Biochemist: The target is a PF11367 family protein from Acinetobacter, possibly just one domain of it. The binder is an antibody Fv, numbered sequentially along each chain.

Target sequence: MLASEAIYQILGSIFNDRVGPSPLPEGFDKSETYITYEGISSMPLMTVKNWTGHDHVRIQVNVMNHDNIECEKAAIKVKREMDSQSIIKCEFLGERYAGLDVETQLWQIQIDFYMWQITC

Starting Fv: VH: QVQLVQSGAEVKKPGSSVKVSCKVSGGIFRYSFVNWVRQAPGQGLEWMGRIIPIFNLANYAQKFQGRVTITADESTSTAYMELSSLRSEDTAVYYCARPRTGSKGIIWGQGTMVTVSS VL: DIQMTQSPSSLSASVGDRVTITCQASQDIYDDINWYQHKPGKAPNLLISDASTLNTGVPSRFSGSGSGTHFTFTISSLQPEDIATYYCQHIYGVNGRTFGQGTKLEIK

Structure prediction before any mutation:
Amino acid sequence: MLASEAIYQILGSIFNDRVGPSPLPEGFDKSETYITYEGISSMPLMTVKNWTGHDHVRIQVNVMNHDNIECEKAAIKVKREMDSQSIIKCEFLGERYAGLDVETQLWQIQIDFYMWQITC
Amino acid sequence: QVQLVQSGAEVKKPGSSVKVSCKVSGGIFRYSFVNWVRQAPGQGLEWMGRIIPIFNLANYAQKFQGRVTITADESTSTAYMELSSLRSEDTAVYYCARPRTGSKGIIWGQGTMVTVSS
Amino acid sequence: DIQMTQSPSSLSASVGDRVTITCQASQDIYDDINWYQHKPGKAPNLLISDASTLNTGVPSRFSGSGSGTHFTFTISSLQPEDIATYYCQHIYGVNGRTFGQGTKLEIK
């Protein structure tokens, strides 16, 4: 299972499918709390000579809302859901408060995970 | 505005299969789950499964595992639900549903009556 | 799959009464529960999401609470237009989106 597939399965319904890649496609619903994800790095898991078809990936999950408290509540929910699931091995790495983007009026919280995906 | 339009009513014999379609228009199809829910006469709502089109990845209720197949066709923005080995208790109205755009809410298809009788 | 046990299965109350409906989940679902109103001949209407969040346009007499395995839905002052069947549904995890069996609400 890809890390991106897992993100949709774990977070999709609890955010009313307001989950998408970074950058977002045109027409994406941003009217309520929404989630974006992006790959930061990938480490292939190797035998002595060959790739196993598995990767240890670092994924950044971004939480956006026009209200700071709603953004914080949503970030807590993301961490909880990612920790309580069993469909993919996942480790919480850290969280950053990116603050308010004055242009968009969106608060953002960034949450990093290590995820163990089956790429092949 | 998002709309879900389902295929027409069907009458089926026990042991056969039915495939119901759900065409999504006026919104993004690729990134949104399409859910399937049924209601038998005089009964409550029953969730059958869902699909996320971007991965063609479906999840099923345990009750229907092995009898239901949910698929998506991005070229036509259409989801399908196929239920096999039909029994009389599968007589129901079958709905597709997805999240409403721009608000908290659900958009439902008009429903498809499937009647299973000898 | 997670089972949702809804109680009562039917309820009769007078206009102005406080009405309470409960759902019990077979395992911890945190606050991942929705409440729907379903009137004959219409699509189900989402009233409350995430246990307590009132959907836009839903009257303030509707409310929900709870976390973990026990959840309540309340109508603070019953109105004639609230005659319907009410359902809870969990949205936790990837395994099922099970509805409770429903509560048919009638006016005395």

Where does the antibody sit?

Structural biologist: Its heavy-chain loops cover the target's helix around Y8 and Q9 and the stretch from N16 to E32. Its light-chain loops meet S13, I14 and the helix carrying K77, R80 and E81. All structures and effects of mutations here are inferred from predictions, not measured.

Biochemist: What happens with heavy-chain K104H and light-chain I91N?

Structural biologist: K104, in CDR-H3, lies against the target's E32, and I91, in CDR-L3, against I14. The variant is predicted to bind more weakly. N91 hydrogen-bonds to the target's N16 and S13 backbone, but H104 only grazes D29. The new bonds may not repay the lost packing, though either mutation could be responsible.

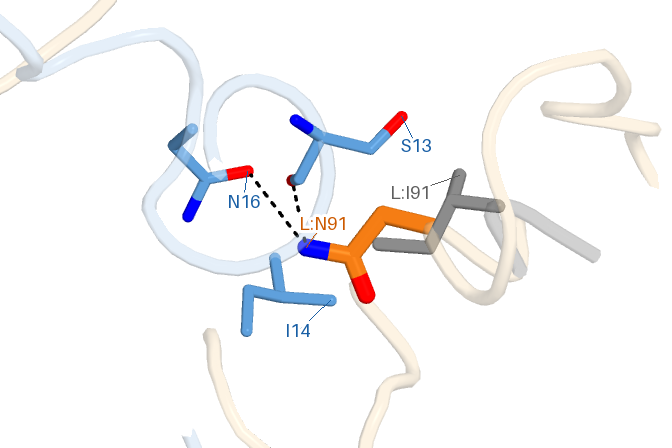
Light-chain I91N beside target S13, I14 and N16, with the old side chain gray, the new one orange and target residues blue. Dashes in these pictures mark polar contacts in a single prediction; the description keeps to bonds found in a majority of the models.

Biochemist: And heavy-chain I52L with light-chain V94P?

Structural biologist: I52, in CDR-H2, rests on the target's Y8, and V94, in CDR-L3, on Q9 and I87. Predicted binding is much stronger, so this becomes the parent sequence. Both replacements keep those partners, while heavy-chain R50 gains hydrogen bonds to Q9 and S13, and heavy-chain S32 meets D17. Proline may stiffen its loop and leucine may fit better, but their contributions can't be separated.

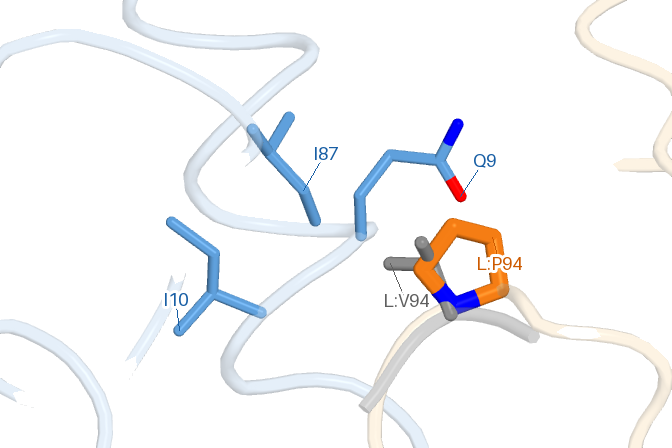
Light-chain V94P with target Q9, I10 and I87.

Biochemist: What about heavy-chain F55Y and L57Q?

Structural biologist: These CDR-H2 residues cover the target's first helix, F55 at S4, E5 and Y8, and L57 at Q9. The pair is expected to reduce affinity sharply. No reliable pose emerges, so the new contacts are unknown. Both mutations add polar groups, which could be costly to bury against the helix.

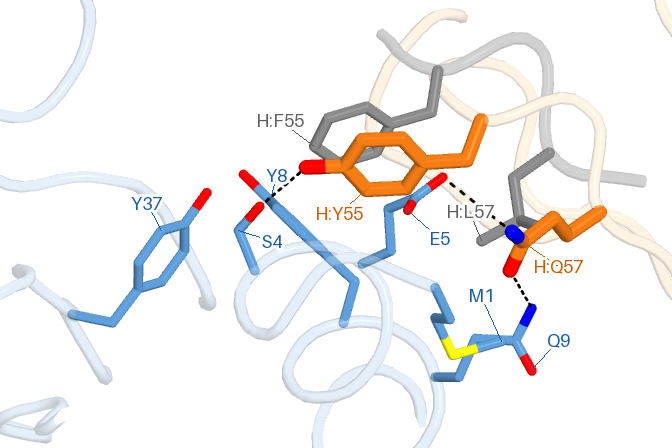
Heavy-chain F55Y and L57Q near target S4, E5, Y8 and Q9.

Biochemist: Suppose heavy-chain L57G and R100H are combined with light-chain Y30V.

Structural biologist: L57 contacts the target's Q9, R100 in CDR-H3 skims R18 and D29, and Y30 in CDR-L1 lies against R80 and S84. This variant is predicted to bind far more weakly, and its placement is uncertain. Shrinking L57 and Y30 plausibly removes packing at separate parts of the site, but no single mutation can be blamed.

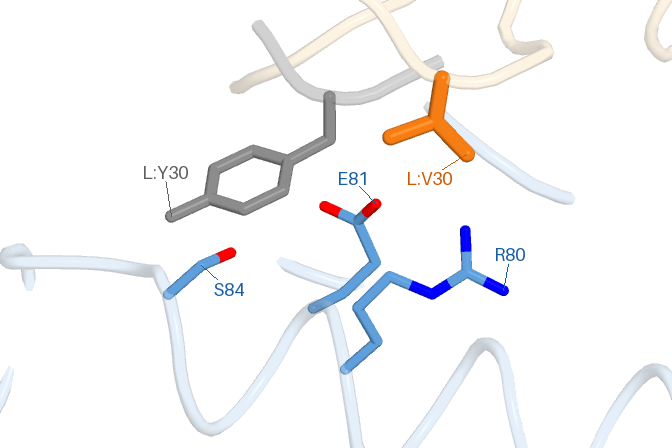
Light-chain Y30V with target R80, E81 and S84.

Biochemist: How does heavy-chain N59T fare alone?

Structural biologist: N59, in CDR-H2, has only a light contact with the target's Q9 in the parent sequence. Predicted binding is much weaker, with no dependable pose. So small a contact doesn't explain the loss. Perhaps threonine, which branches next to the backbone, fits poorly or lacks the amide's reach.

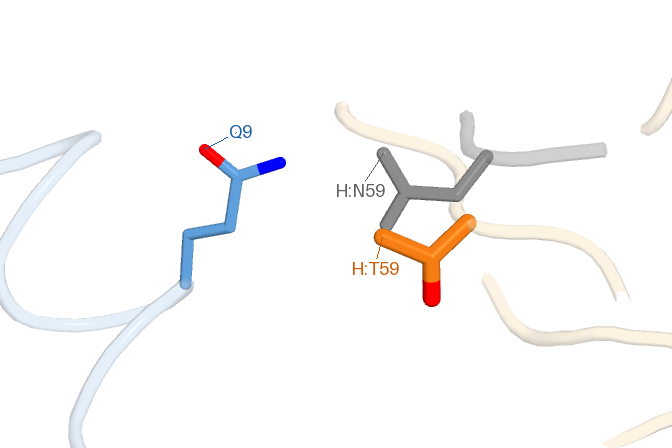
Heavy-chain N59T beside target Q9.

Biochemist: What does heavy-chain I28Q do?

Structural biologist: I28, in CDR-H1, sits against the target's loop at G27 and F28. The mutation is expected to reduce affinity. Glutamine just brushes G27, and heavy-chain S32 loses a hydrogen bond to D17. A polar amide is probably a poorer partner for the exposed glycine backbone and phenylalanine ring.

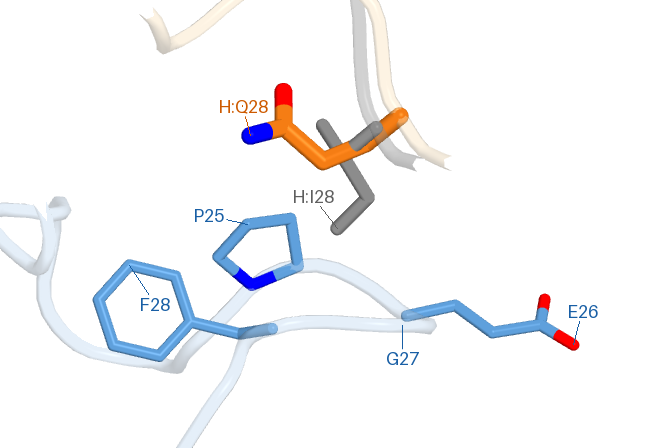
Heavy-chain I28Q against target P25 through F28.

Biochemist: And light-chain I91V?

Structural biologist: In the parent sequence, I91 only grazes the target's I14. Predicted binding is essentially unchanged, and the parent keeps isoleucine. Valine lightly touches S13 and I14, and heavy-chain R50 loses its hydrogen bond to S13. The missing methyl group apparently contributes little.

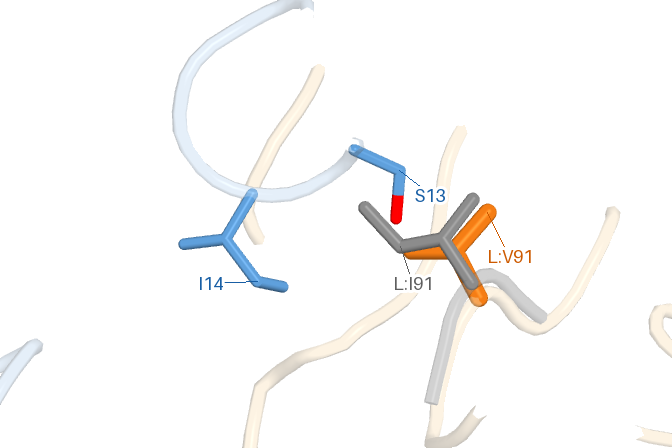
Light-chain I91V with target S13 and I14.

Biochemist: What is the effect of heavy-chain P99D?

Structural biologist: P99, in CDR-H3, nestles against the target's N16 and D17. The variant is predicted to bind much more weakly and has no well-defined pose. Aspartate would put a negative charge beside D17 and remove proline's restraint on the loop, and either could hurt.

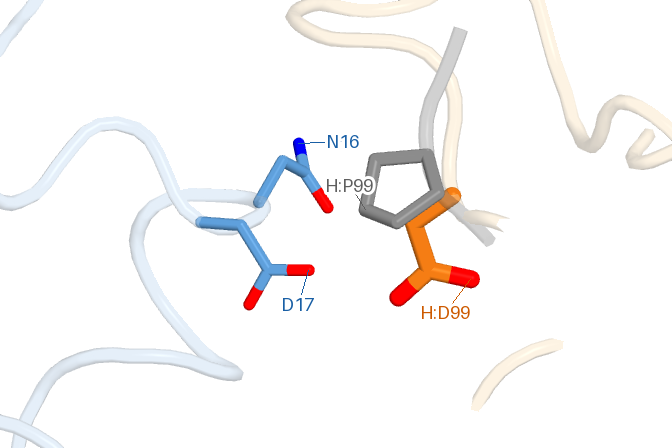
Heavy-chain P99D beside target N16 and D17.

Biochemist: How about light-chain I91W?

Structural biologist: This again replaces the isoleucine at the edge of the target's I14. It is expected to reduce affinity greatly, and the complex can't be modelled with confidence. Since valine is tolerated, the likely problem is too little room for an indole ring.

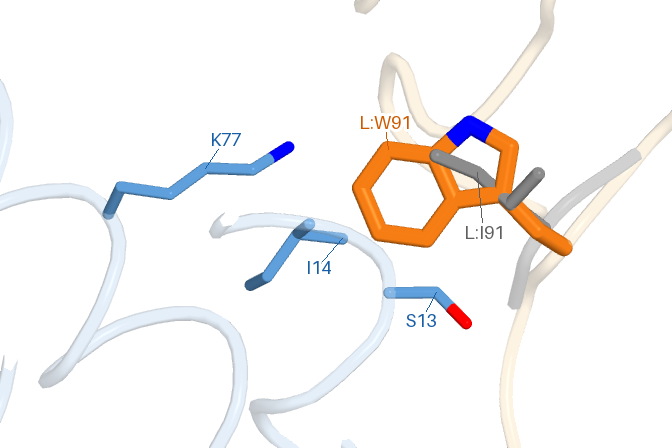
Light-chain I91W laid onto the parent's pose, with target S13, I14 and K77.

Biochemist: And heavy-chain I28L?

Structural biologist: That is the isoleucine against the target's G27 and F28. With leucine, the antibody is predicted to bind more tightly, and this becomes the parent sequence. The partners stay the same, so the contacts alone don't explain the gain. Taken with the glutamine result, it suggests a preference for a nonpolar side chain, with leucine's shape fitting better.

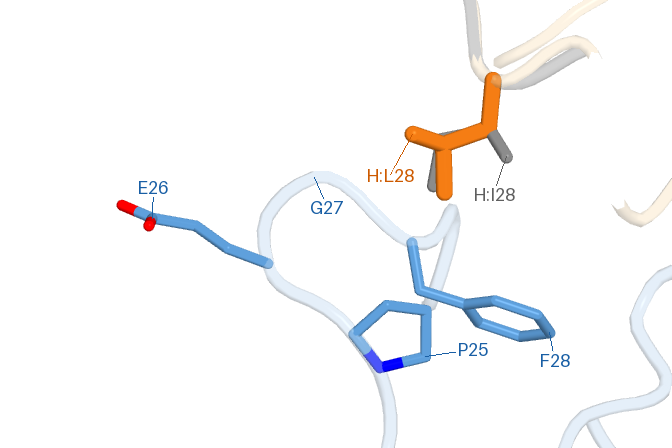
Heavy-chain I28L against target P25 through F28.

Biochemist: What comes of heavy-chain Y31R with N59V?

Structural biologist: Y31, in CDR-H1, lies against the target's P21 and P25, while N59 skims Q9. Predicted binding is far weaker, and no trustworthy pose is found. Arginine gives up an aromatic ring well suited to prolines. But valine branches like threonine, which fares badly at 59 by itself, so the loss needn't come from Y31R.

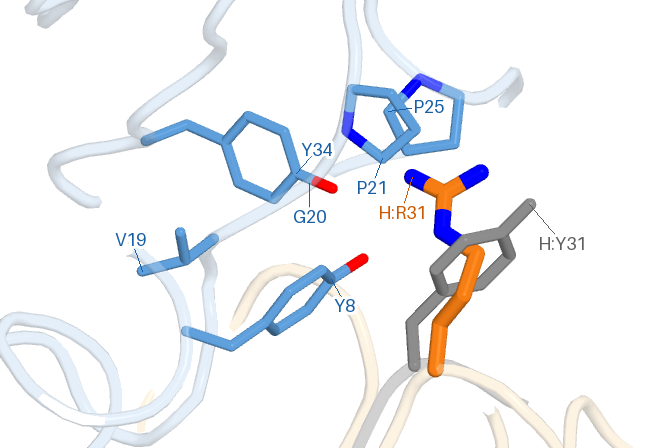
Heavy-chain Y31R near target Y8, P21 and P25.

Biochemist: What about light-chain D32W and D50L?

Structural biologist: D32, in CDR-L1, forms a salt bridge with the target's K77 but also sits near the like-charged E81. D50, in CDR-L2, grazes I14 and K77. Together the mutations are expected to reduce affinity. W32 contacts I14 and hydrogen-bonds to E81, while L50 only brushes S13 and I14. The bridge from position 32 is gone, as is that from light-chain D31 to R80. Removing both acids near these basic residues may cost too much, or tryptophan may be too bulky.

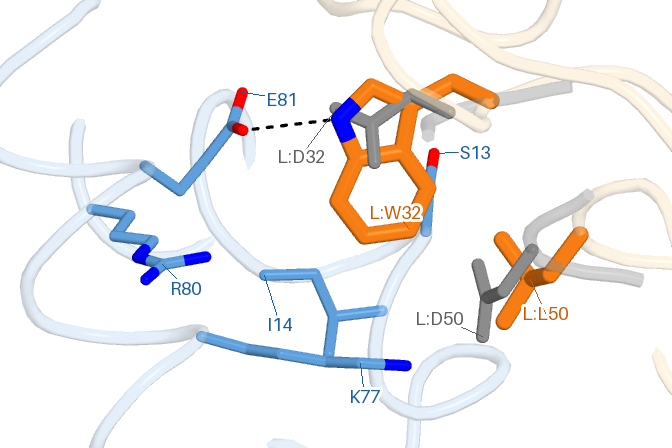
Light-chain D32W and D50L with target S13, I14, K77, R80 and E81.

Biochemist: And position 32 on the other chain, heavy-chain S32Y?

Structural biologist: This CDR-H1 serine sits close against the target's D17 and hydrogen-bonds to it. The variant is predicted to bind far more weakly. Tyrosine loses that bond and makes only glancing contact with D17 and F28. Its ring probably can't fit where a short hydroxyl side chain reaches the aspartate.

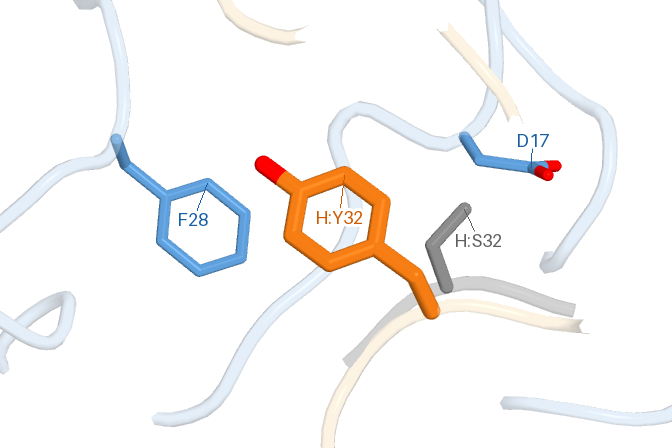
Heavy-chain S32Y with target D17 and F28.

Biochemist: How do heavy-chain N56G, G102S and K104R fare together?

Structural biologist: N56, in CDR-H2, has no consistent target contact. In CDR-H3, G102 makes a backbone hydrogen bond to the target's D29, and K104 skims N16 and R18. Predicted binding is weaker. S102 bonds to S31 instead, R104 grazes N16 and E32, and G56 remains out of contact. The switched bond suggests a shifted loop, though the cause isn't isolated.

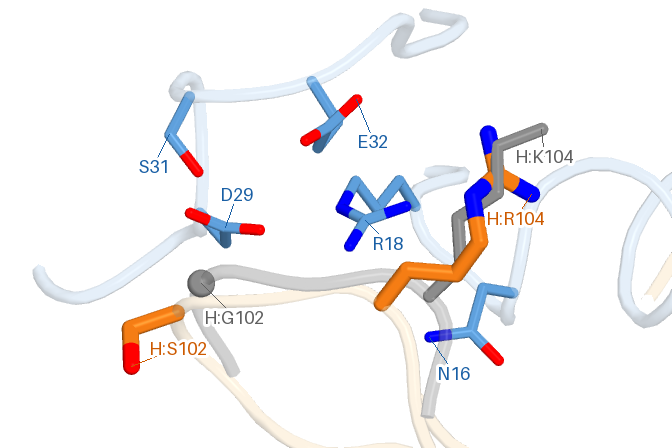
Heavy-chain K104R and G102S with target N16, R18, D29, S31 and E32.

Biochemist: What about light-chain D32Y, Y92R and R97H?

Structural biologist: D32 bridges to the target's K77, close to E81. In CDR-L3, Y92 hydrogen-bonds to S84, and R97 to S13. The combination is expected to enhance affinity and becomes the parent sequence. Y32 lies against I14, K77 and E81 and hydrogen-bonds to E81. R92 forms a salt bridge with E81 while keeping a bond to S84. H97 only brushes S13, and heavy-chain R50 loses its bonds to Q9 and S13. The gain plausibly comes from giving E81 complementary partners in place of a repelling acid, but no mutation earns the credit alone.

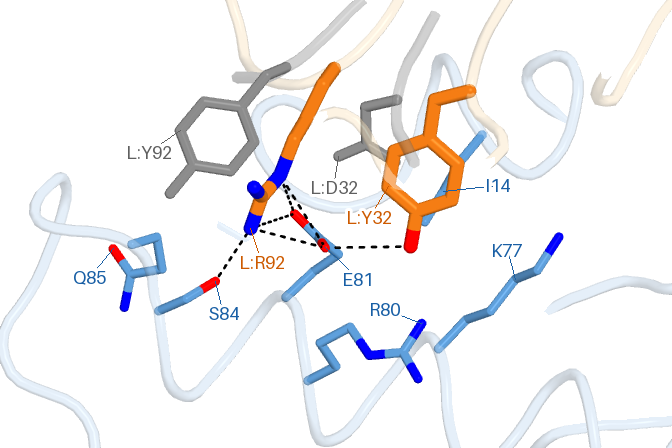
Light-chain D32Y and Y92R with target I14, K77, E81 and S84.

Biochemist: Then take heavy-chain F33P and R50G with light-chain Y30L.

Structural biologist: F33, in CDR-H1, contacts the target's Y8 and D17 and makes a backbone hydrogen bond to D17. R50, in CDR-H2, now just skims Q9 and S13, and Y30 rests on R80. This variant is predicted to bind much more weakly. L30 still meets R80, but G50 has no consistent contact. P33 keeps only its packing against D17, and heavy-chain S32 loses hold of D17 too. Proline has no backbone NH to donate, so disruption around D17 is a likely contributor.

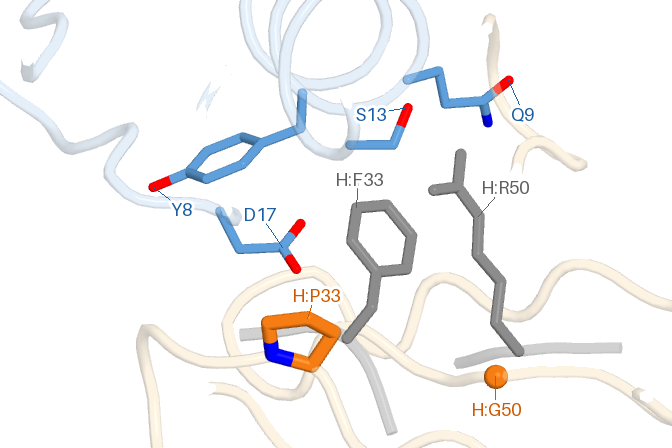
Heavy-chain F33P and R50G with target Y8, Q9, S13 and D17.

Biochemist: And heavy-chain F33L and S103M with light-chain D31P?

Structural biologist: F33 spans the target's Y8 and D17, S103 in CDR-H3 has a backbone hydrogen bond to R18, and D31 in CDR-L1 forms a salt bridge with K77. Affinity is expected to be reduced. L33 keeps the backbone bond to D17 but trades Y8 for G12. M103 merely grazes S31, and P31 brushes K77 and R80 without any charge to offer. Any of these losses could matter.

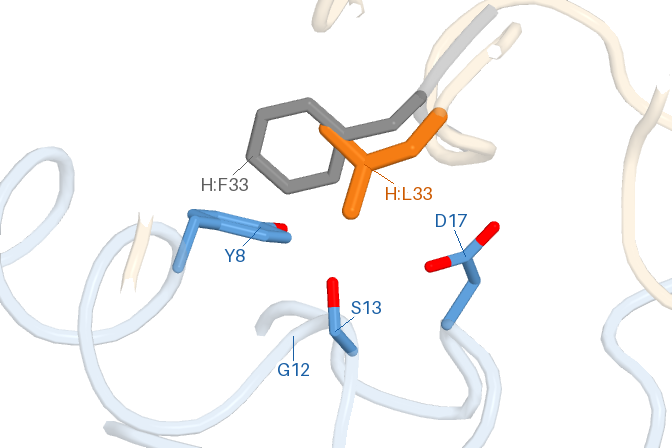
Heavy-chain F33L with target Y8, G12, S13 and D17.

Biochemist: Which design is best overall?

Structural biologist: The one carrying heavy-chain I28L and I52L with light-chain D32Y, Y92R, V94P and R97H. It is predicted to bind much more tightly than the starting antibody, and its interface is confidently modelled.

Final Fv: VH: QVQLVQSGAEVKKPGSSVKVSCKVSGGLFRYSFVNWVRQAPGQGLEWMGRILPIFNLANYAQKFQGRVTITADESTSTAYMELSSLRSEDTAVYYCARPRTGSKGIIWGQGTMVTVSS VL: DIQMTQSPSSLSASVGDRVTITCQASQDIYDYINWYQHKPGKAPNLLISDASTLNTGVPSRFSGSGSGTHFTFTISSLQPEDIATYYCQHIRGPNGHTFGQGTKLEIK

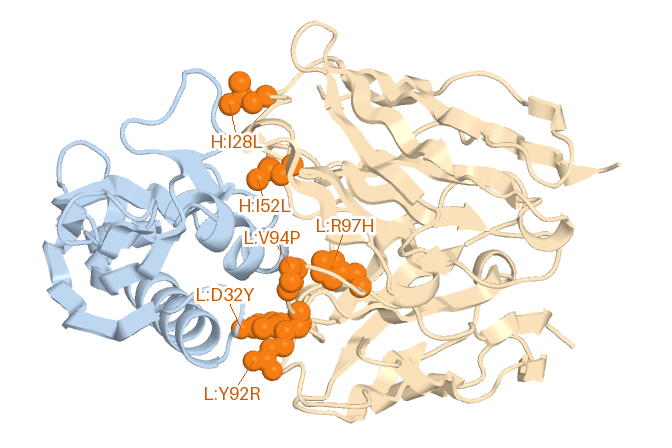
The final complex, with the target pale blue, the antibody pale orange and side chains that differ from the start as orange spheres.

Biochemist: So what does this target want from a binder?

Structural biologist: The predictions favor nonpolar cover for its first helix, with heavy-chain F33, L52 and F55 around Y8, and heavy-chain L57 and light-chain P94 at Q9, where the heavy-chain N59 amide also bonds. The target's D17 is best met by heavy-chain S32, the F33 backbone and an uncharged P99. Farther along, heavy-chain Y31 covers the target's prolines, L28 suits G27 and F28, and the CDR-H3 backbone bonds to R18 and D29. On the other helix, the favored arrangement keeps light-chain D31 for the target's K77 and Y30 for R80, and offers E81 light-chain Y32 and R92.

Single mutations argue against bulk at heavy-chain 32 or light-chain 91, aspartate at heavy-chain 99, threonine at heavy-chain 59 and glutamine at heavy-chain 28. Less certainly, because they come in combinations, the predictions also disfavor more polar residues at heavy-chain 55 and 57 and giving up the ring at heavy-chain 33.